User: How can a small protein grip a surface where greasy side chains lie among charged ones, covering the former without leaving the latter short of partners? My target is a bacterial dinitrogenase iron-molybdenum cofactor biosynthesis domain-containing protein, and the design is a 64-residue minibinder.

Target: MNKSPTSLISHISWGRMEVTNNGETYQFKDCKVWPGGAKEWDWRLTGTRHQPGIQPADIEEILAQGIEFIVLSRGMQLMLQTCPETEELLRQSGIEYYIGHTKLAVDLFNSLMKQGKKVGGIFHSTC

Starting binder: QNEEERKLAIKALEIMMRNAKTAEDYEDALIFLFKYLDPNDKKTRKLKKEIIKKFFEAEKKELQ

The predicted pose of the binder on its target:
Amino acid sequence: MNKSPTSLISHISWGRMEVTNNGETYQFKDCKVWPGGAKEWDWRLTGTRHQPGIQPADIEEILAQGIEFIVLSRGMQLMLQTCPETEELLRQSGIEYYIGHTKLAVDLFNSLMKQGKKVGGIFHSTC
Amino acid sequence: QNEEERKLAIKALEIMMRNAKTAEDYEDALIFLFKYLDPNDKKTRKLKKEIIKKFFEAEKKELQ
């Protein structure tokens, strides 16, 4: 029987993250992560900036993976915000969420993944 | 920033605890507490004691 897919954030430092899934490790500055998958988060595609922050369009792909919990990072200096519209989307979706410092978000993401939760995340590894 | 980061860490720890099931889960929560919080602060001492209690309860069940 196949195991449920997982992803773990195996490294976090200023400007660099590593995500490991299925024995493969991928590097990013900014990324979207879900069970068994990860991809680059390119702020230019949606026009995201630190203020007003993470937009609904930034997380829709992650929500589509059928996750039950999402972590949203605030950057390593807490400069990244989350748009009010994004929080409203999450509340309406019935999906639990956490918004915090990138290191806290990473450790929470990994903990929830190990606990068997379908968790997604969106991470910013600089300011 | 220290107080904001402390509040964020406590919130994350509470989420971890709500979802914890195994001795390993509780051990991970305790490591998180020591990494980000002062284990001797009044607000966190209660959480620390709860995590330790849950860890030993889970560990006993897993050995049975």

Advisor: All structures and binding outcomes here are computed, not measured. The binder's first helix lays Leu8, Ala9, Ala12 and Ile15 across a patch including target Leu78, Tyr98, Leu104 and Leu108, while its second helix meets target Asp107. Each trial modifies the template, meaning the best design so far.

User: Is the Asn19Ser, Asp28Ile variant worse at binding than the starting template?

Advisor: No, it is predicted to be better, and becomes the template. Binder Asn19 touches target Leu112 and hydrogen-bonds to Lys117, whereas serine bonds to Gln115. Binder residue 28 grazes target Lys114 and, as isoleucine, also Ser111. Either substitution could account for the gain.

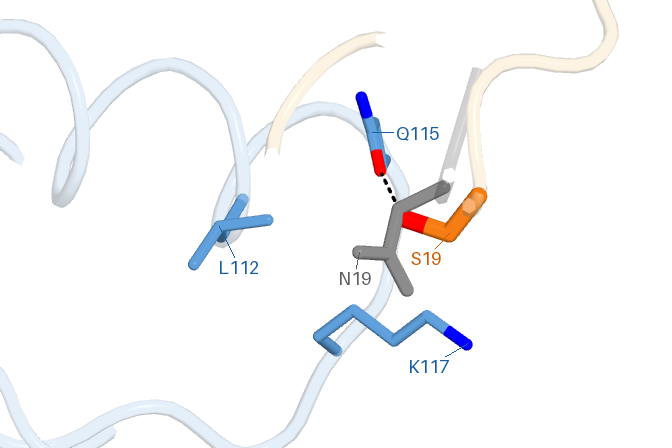
Asn19Ser, with the old side chain gray, the new one orange, and target Leu112, Gln115 and Lys117 blue. Throughout, dashed lines are the polar contacts of just the one model drawn; the discussion ignores those that don't recur across predictions.

User: What's the binding verdict on Glu4Tyr with Ala9Val?

Advisor: Unfavorable: much weaker predicted binding. Tyrosine keeps glutamate's contact with target Leu78 but turns its salt bridge to Arg74 into a hydrogen bond. Valine, like alanine, meets target Leu104. Lost charge pairing or added bulk may be responsible.

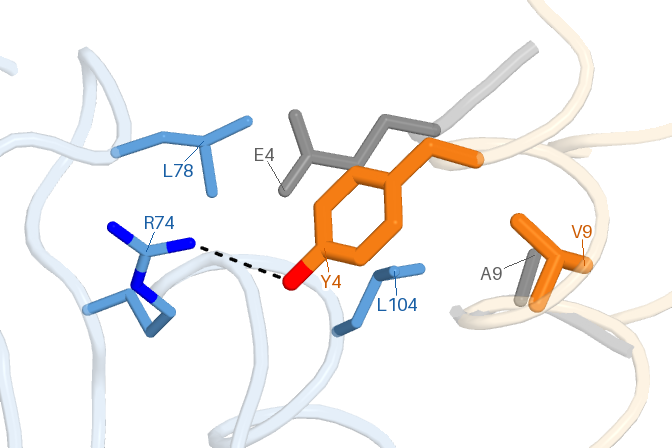
Glu4Tyr and Ala9Val beside target Arg74, Leu78 and Leu104.

User: With Leu8Gln and Ile28Asp, is binding tightened or loosened?

Advisor: Loosened, by the look of the prediction. Glutamine trades leucine's contact with target Leu78 for a hydrogen bond to the His101 backbone. Restoring aspartate removes a faint touch on target Ser111. This trial cannot separate their effects.

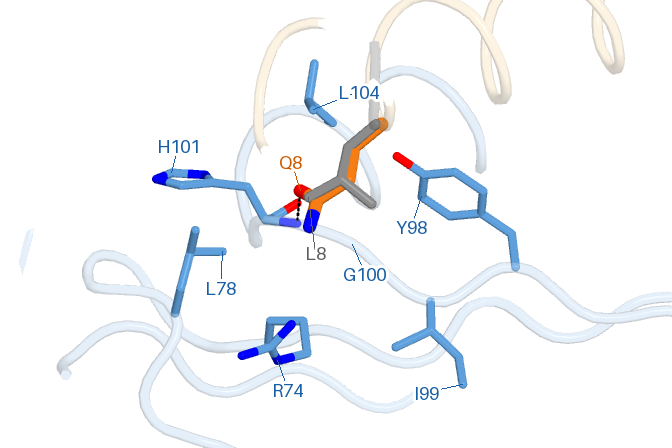
Leu8Gln beside target Leu78, Tyr98, Gly100 and His101.

User: How does the Tyr36His, Phe55Leu variant stack up against the template?

Advisor: Ahead of it in predicted binding, so both substitutions carry forward. Histidine still touches target Lys103 and Leu104 and hydrogen-bonds to Asp107, but loses tyrosine's bond to the Lys103 backbone. Binder Ile15 loses target Leu112, and binder residue 55 makes no lasting target contact in either form. The contacts don't explain the gain.

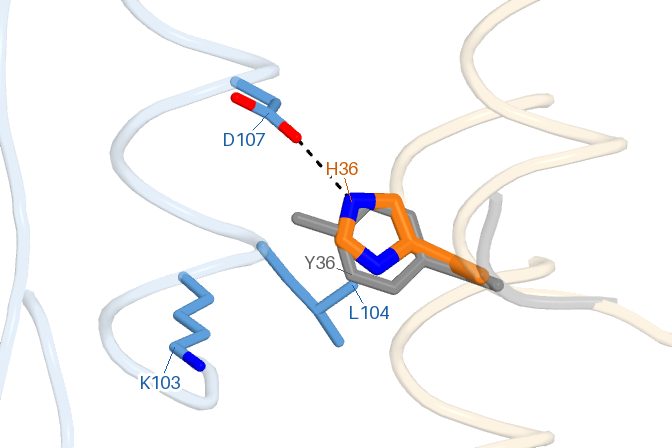
Tyr36His beside target Lys103, Leu104 and Asp107.

User: Does the Ala9Asn, Ala20Asp variant bind worse than the template?

Advisor: Yes, it is predicted to be far worse, with no reliable bound arrangement. In the template, binder Ala9 rests on target Leu104, while Ala20, in a binder loop, brushes target Gln115. A larger, polar group may sit poorly against that leucine.

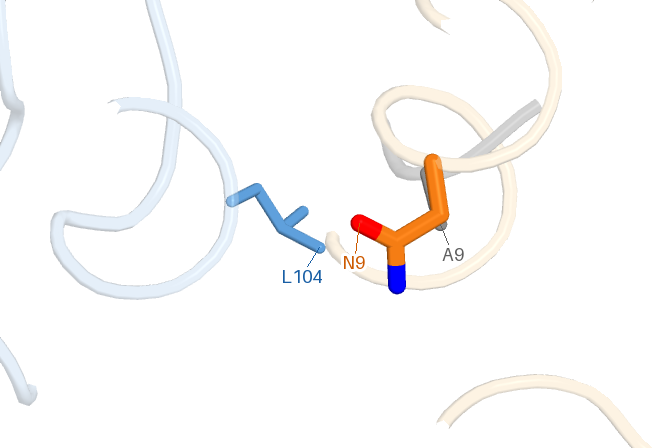
Ala9Asn overlaid on the earlier design's pose, beside target Leu104.

User: What's the verdict on Met16Trp with His36Val?

Advisor: Unfavorable: much weaker modelled binding, and the binder's placement is uncertain. Tryptophan may be too bulky where methionine lies against target Leu108 and Ser111, and valine's side chain cannot reproduce histidine's hydrogen bond to target Asp107.

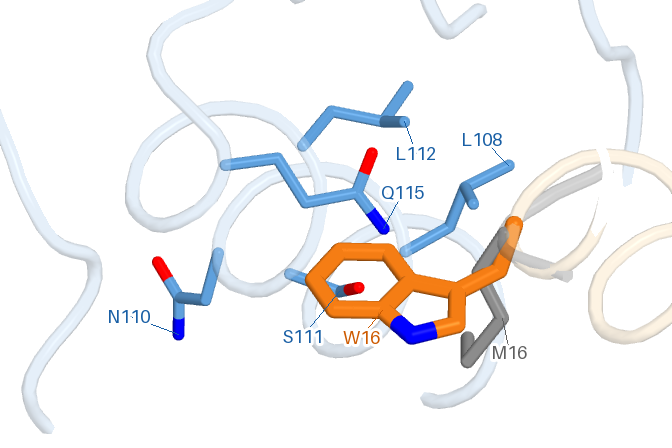
Met16Trp overlaid on the earlier pose, beside target Leu108, Ser111 and Gln115.

User: Do Leu8Val and Ala12Val tighten or loosen binding?

Advisor: They loosen it greatly in the prediction, leaving no trustworthy pose. The template's Leu8 covers target Leu78 and Gly100, and its Ala12 meets target Tyr98 and Leu108. Valine branches close to the backbone, which may disturb both the helix and its fit.

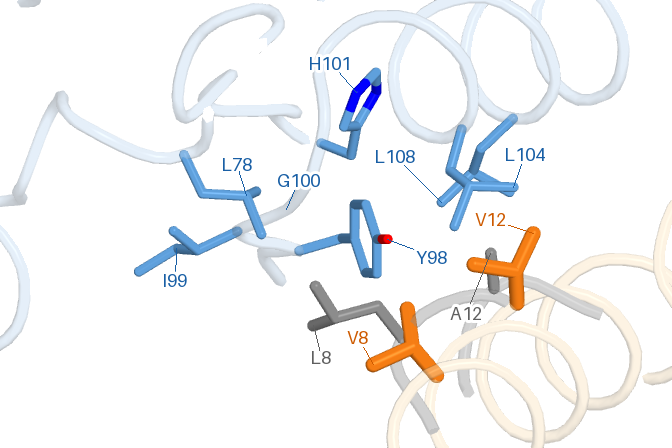
Leu8Val and Ala12Val beside target Leu78, Tyr98, Gly100 and Leu108.

User: How does Arg18Pro with Ala20Tyr compare with the template?

Advisor: Far behind it in predicted binding. Tyrosine rests on target Gln115 and adds a hydrogen bond to Ser111, but proline removes arginine's salt bridge to target Glu96. Proline may also distort the first helix, consistent with binder Glu4 and Ala12 losing target Leu78 and Leu108, respectively.

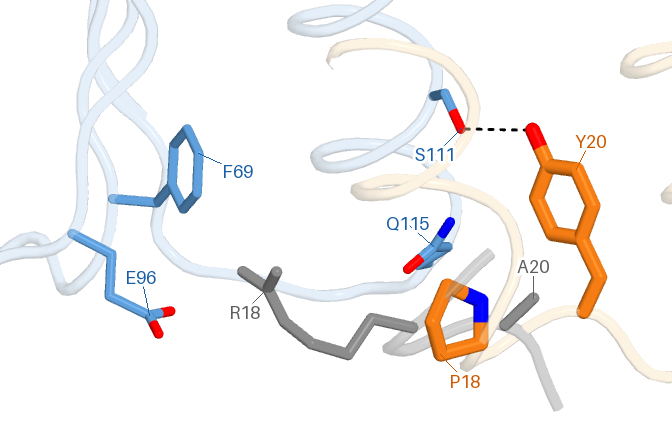
Arg18Pro and Ala20Tyr beside target Glu96, Ser111 and Gln115.

User: Is the Ala12Leu, Met16His variant a worse binder than the template?

Advisor: Yes, far worse by prediction, with no dependable complex. Both original residues touch target Leu108. Leucine may overfill alanine's space, while histidine is more polar and less pliable than methionine.

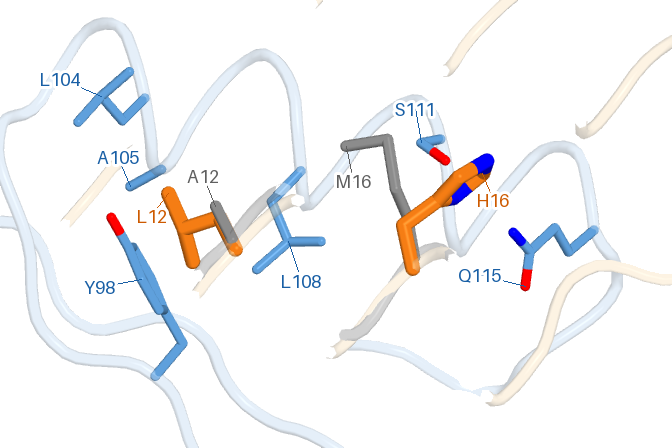
Ala12Leu and Met16His overlaid on the earlier pose, beside target Tyr98, Leu108 and Ser111.

User: What's the binding verdict on Gln1Arg with Glu5Asp?

Advisor: Unfavorable: weaker predicted binding. Where glutamine has no steady partner, arginine reaches target Gln77 and hydrogen-bonds to the Met76 backbone. However, the shorter aspartate stops grazing target His101, and binder Glu4 and Leu8 both lose target Leu78, which may outweigh the additions.

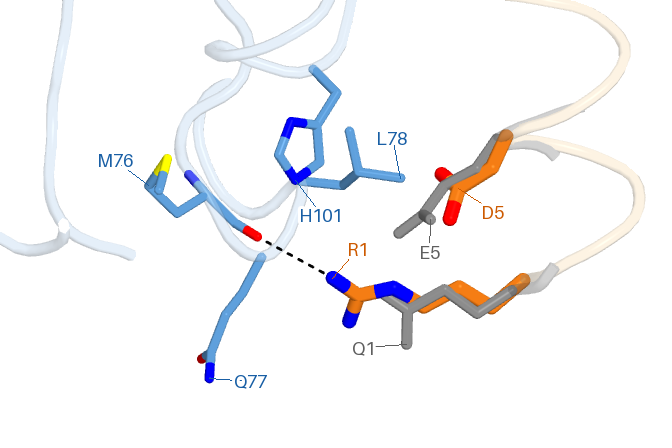
Gln1Arg and Glu5Asp beside target Met76, Gln77, Leu78 and His101.

User: With Ala9Leu, Lys11Glu and Lys35Met, is binding tightened or loosened?

Advisor: Sharply loosened, the prediction suggests, and no pose is convincing. Methionine cannot keep lysine's salt bridge to target Asp107. Leucine may crowd target Leu104, and glutamate offers less hydrocarbon than lysine to lay against target Tyr98.

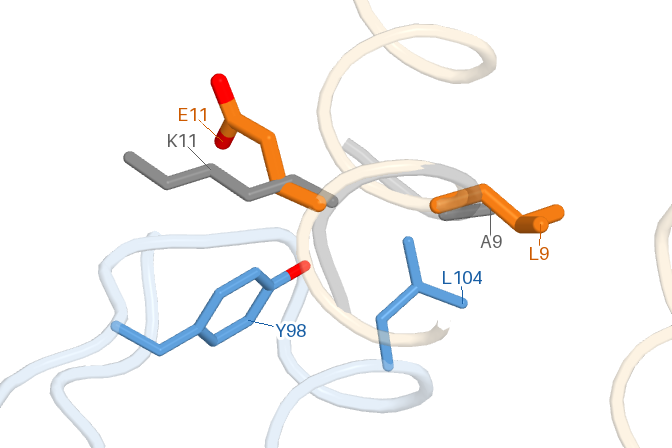
Ala9Leu and Lys11Glu beside target Tyr98 and Leu104.

User: How does Gln1Arg with Ile15Arg stack up?

Advisor: Far behind the template in computed binding, with its placement unresolved. Binder Ile15 nestles among target Phe69, Tyr98 and Leu108, where burying a charge is probably costly. A contribution from Gln1Arg cannot be excluded.

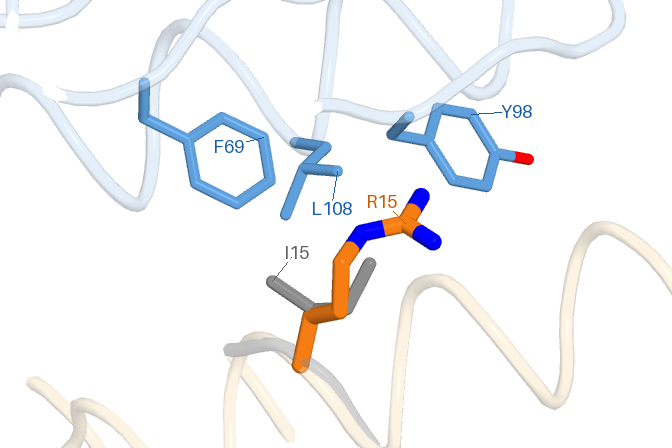
Ile15Arg overlaid on the earlier pose, beside target Phe69, Tyr98 and Leu108.

User: Does the Leu8Asn, Ile15Trp, Ile28Tyr variant bind worse than the template?

Advisor: No, it is predicted to be about equivalent, and the template stays. Asparagine gives up leucine's contacts with target Leu78 and Gly100. Tryptophan keeps isoleucine's partners and adds target Glu96, while tyrosine adds a hydrogen bond to the target's Asp107 backbone. Gains and losses may cancel.

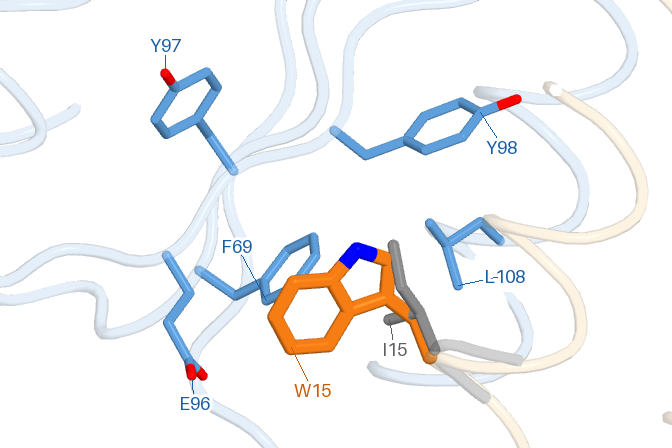
Ile15Trp beside target Phe69, Glu96, Tyr98 and Leu108.

User: What's the verdict on Leu8Gln, Thr44Val and Ile52Leu?

Advisor: Favorable: stronger predicted binding, making this the template. Glutamine again exchanges target Leu78 for a bond to the His101 backbone, and binder Ile15 regains target Leu112. The other substitutions, in the third helix, have no steady target contact. Since Leu8Gln also appears in a losing variant, its companions seem to matter: Ile28Asp may hurt there, or the third helix may help indirectly here.

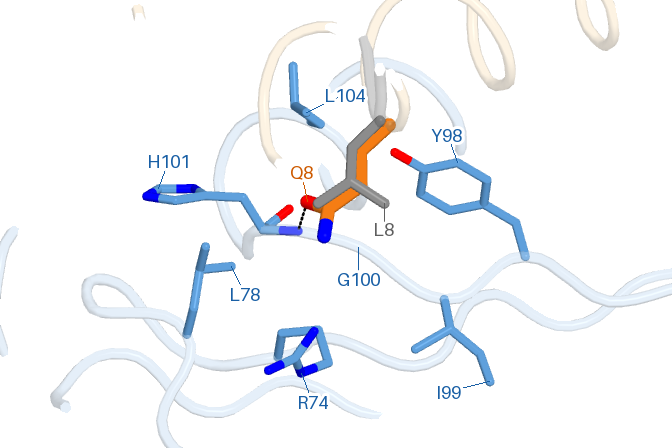
Leu8Gln with target Leu78, Tyr98, Gly100 and His101.

User: Do Glu5Trp and Ala12Phe tighten or loosen binding?

Advisor: They loosen it greatly in the model. Binder residue 5 moves from target Leu78 to His101 and Leu104, and phenylalanine adds target Ile99, Gly100 and Leu104. Yet binder Gln8 loses target Gly100 and its backbone hydrogen bond with Tyr98, suggesting that the extra bulk displaces the helix.

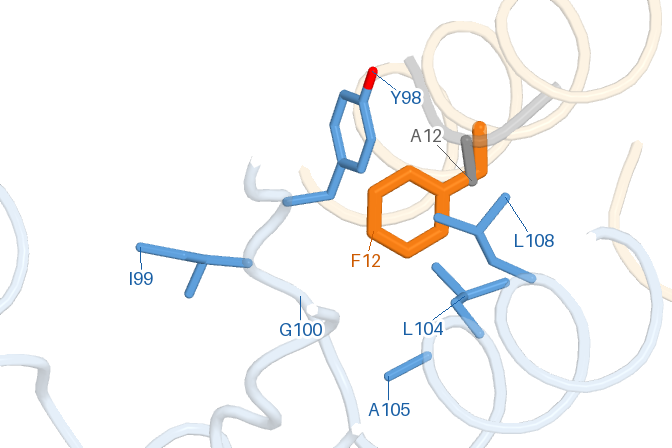
Ala12Phe beside target Tyr98, Ile99, Gly100, Leu104 and Leu108.

User: Where does Ile15Leu with Met16Gln stand against the template?

Advisor: Behind it in predicted binding. Glutamine keeps methionine's contacts and adds a hydrogen bond to target Ser111, but leucine misses target Leu112, and binder Glu4 loses target Leu78. The new bond may not repay the lost packing.

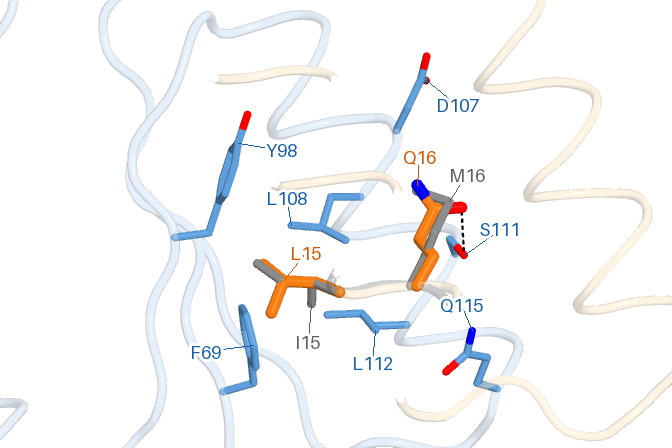
Ile15Leu and Met16Gln beside target Leu108, Ser111 and Leu112.

User: Is the Glu4Gln, Glu5His, Ile15Val variant worse at binding than the template?

Advisor: Yes, it is computed to be far worse. Neutral glutamine loses the salt bridge to target Arg74, histidine shifts from target Leu78 to His101 and Leu104, and the shorter valine no longer reaches target Tyr98. Any of these could contribute.

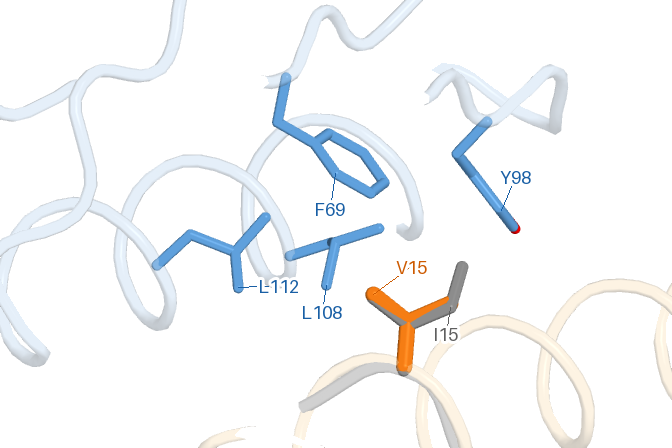
Ile15Val beside target Phe69, Tyr98, Leu108 and Leu112.

User: What's the binding verdict on Ala9Leu with Ala12Val?

Advisor: Unfavorable: much weaker predicted binding. Both keep the alanines' partners, and valine adds target Leu104. However, binder Glu4 loses target Arg74 and Leu78, and binder Gln8 swaps its backbone bond with target Tyr98 for another hydrogen bond to that residue. Larger side chains may wedge the helix out of position.

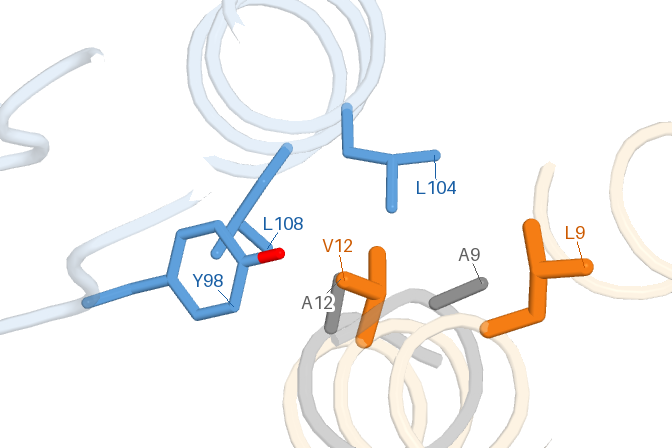
Ala9Leu and Ala12Val beside target Tyr98, Leu104 and Leu108.

User: With Glu5Arg, Ala12Val and Ile15Arg, is binding tightened or loosened?

Advisor: Greatly loosened, going by the prediction, with no credible pose. Glu5Arg reverses a charge beside target Leu78, valine adds bulk against target Tyr98 and Leu108, and Ile15Arg again aims a charge at the hydrophobic patch. Each is a plausible cause.

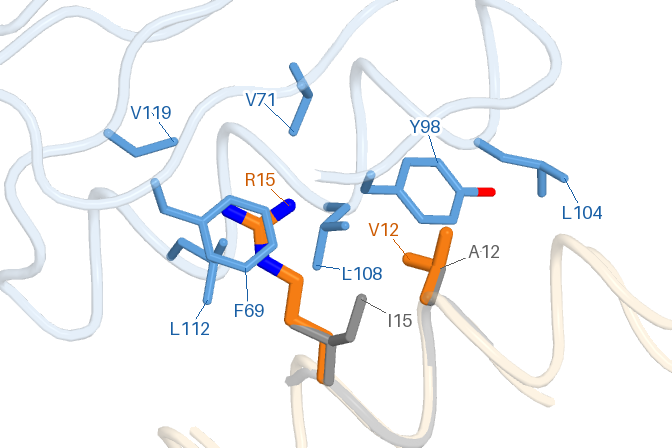
Ile15Arg and Ala12Val overlaid on the earlier pose, beside target Phe69, Tyr98, Leu108 and Leu112.

User: Which design is best overall?

Advisor: The one carrying Leu8Gln, Asn19Ser, Asp28Ile, Tyr36His, Thr44Val, Ile52Leu and Phe55Leu. It is predicted to bind far better than the start, with a confidently modelled interface.

Final binder: QNEEERKQAIKALEIMMRSAKTAEDYEIALIFLFKHLDPNDKKVRKLKKEILKKLFEAEKKELQ

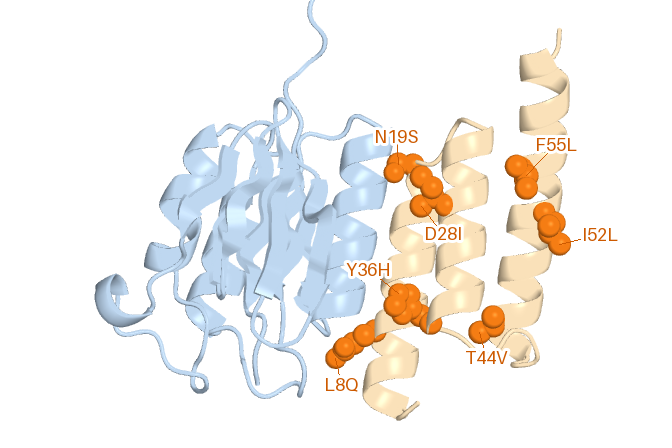
The final complex, with the target pale blue, the binder pale orange and the substituted side chains as orange spheres.

User: What does this target want from a binder?

Advisor: The predictions favor a closely seated first helix, although no substitution is tested alone, so each preference is an inference. Binder positions 9 and 12 suit alanine against target Leu104, Tyr98 and Leu108. Position 15 suits a substantial hydrophobic side chain, isoleucine or perhaps tryptophan, and position 16 a flexible methionine.

Around that core, they favor binder Glu4, Arg18 and Lys35 pairing with target Arg74, Glu96 and Asp107, respectively. The best design also has binder Gln8, Ser19 and His36 hydrogen-bonding to the target's His101 backbone, Gln115 and Asp107, with binder Ile28 against target Ser111 and Lys114.

The predictions argue against enlarging binder positions 9 or 12, placing a charge at 15, putting proline in the first helix, or sacrificing salt bridges. Extra contacts seem to offer little when they disturb the existing fit.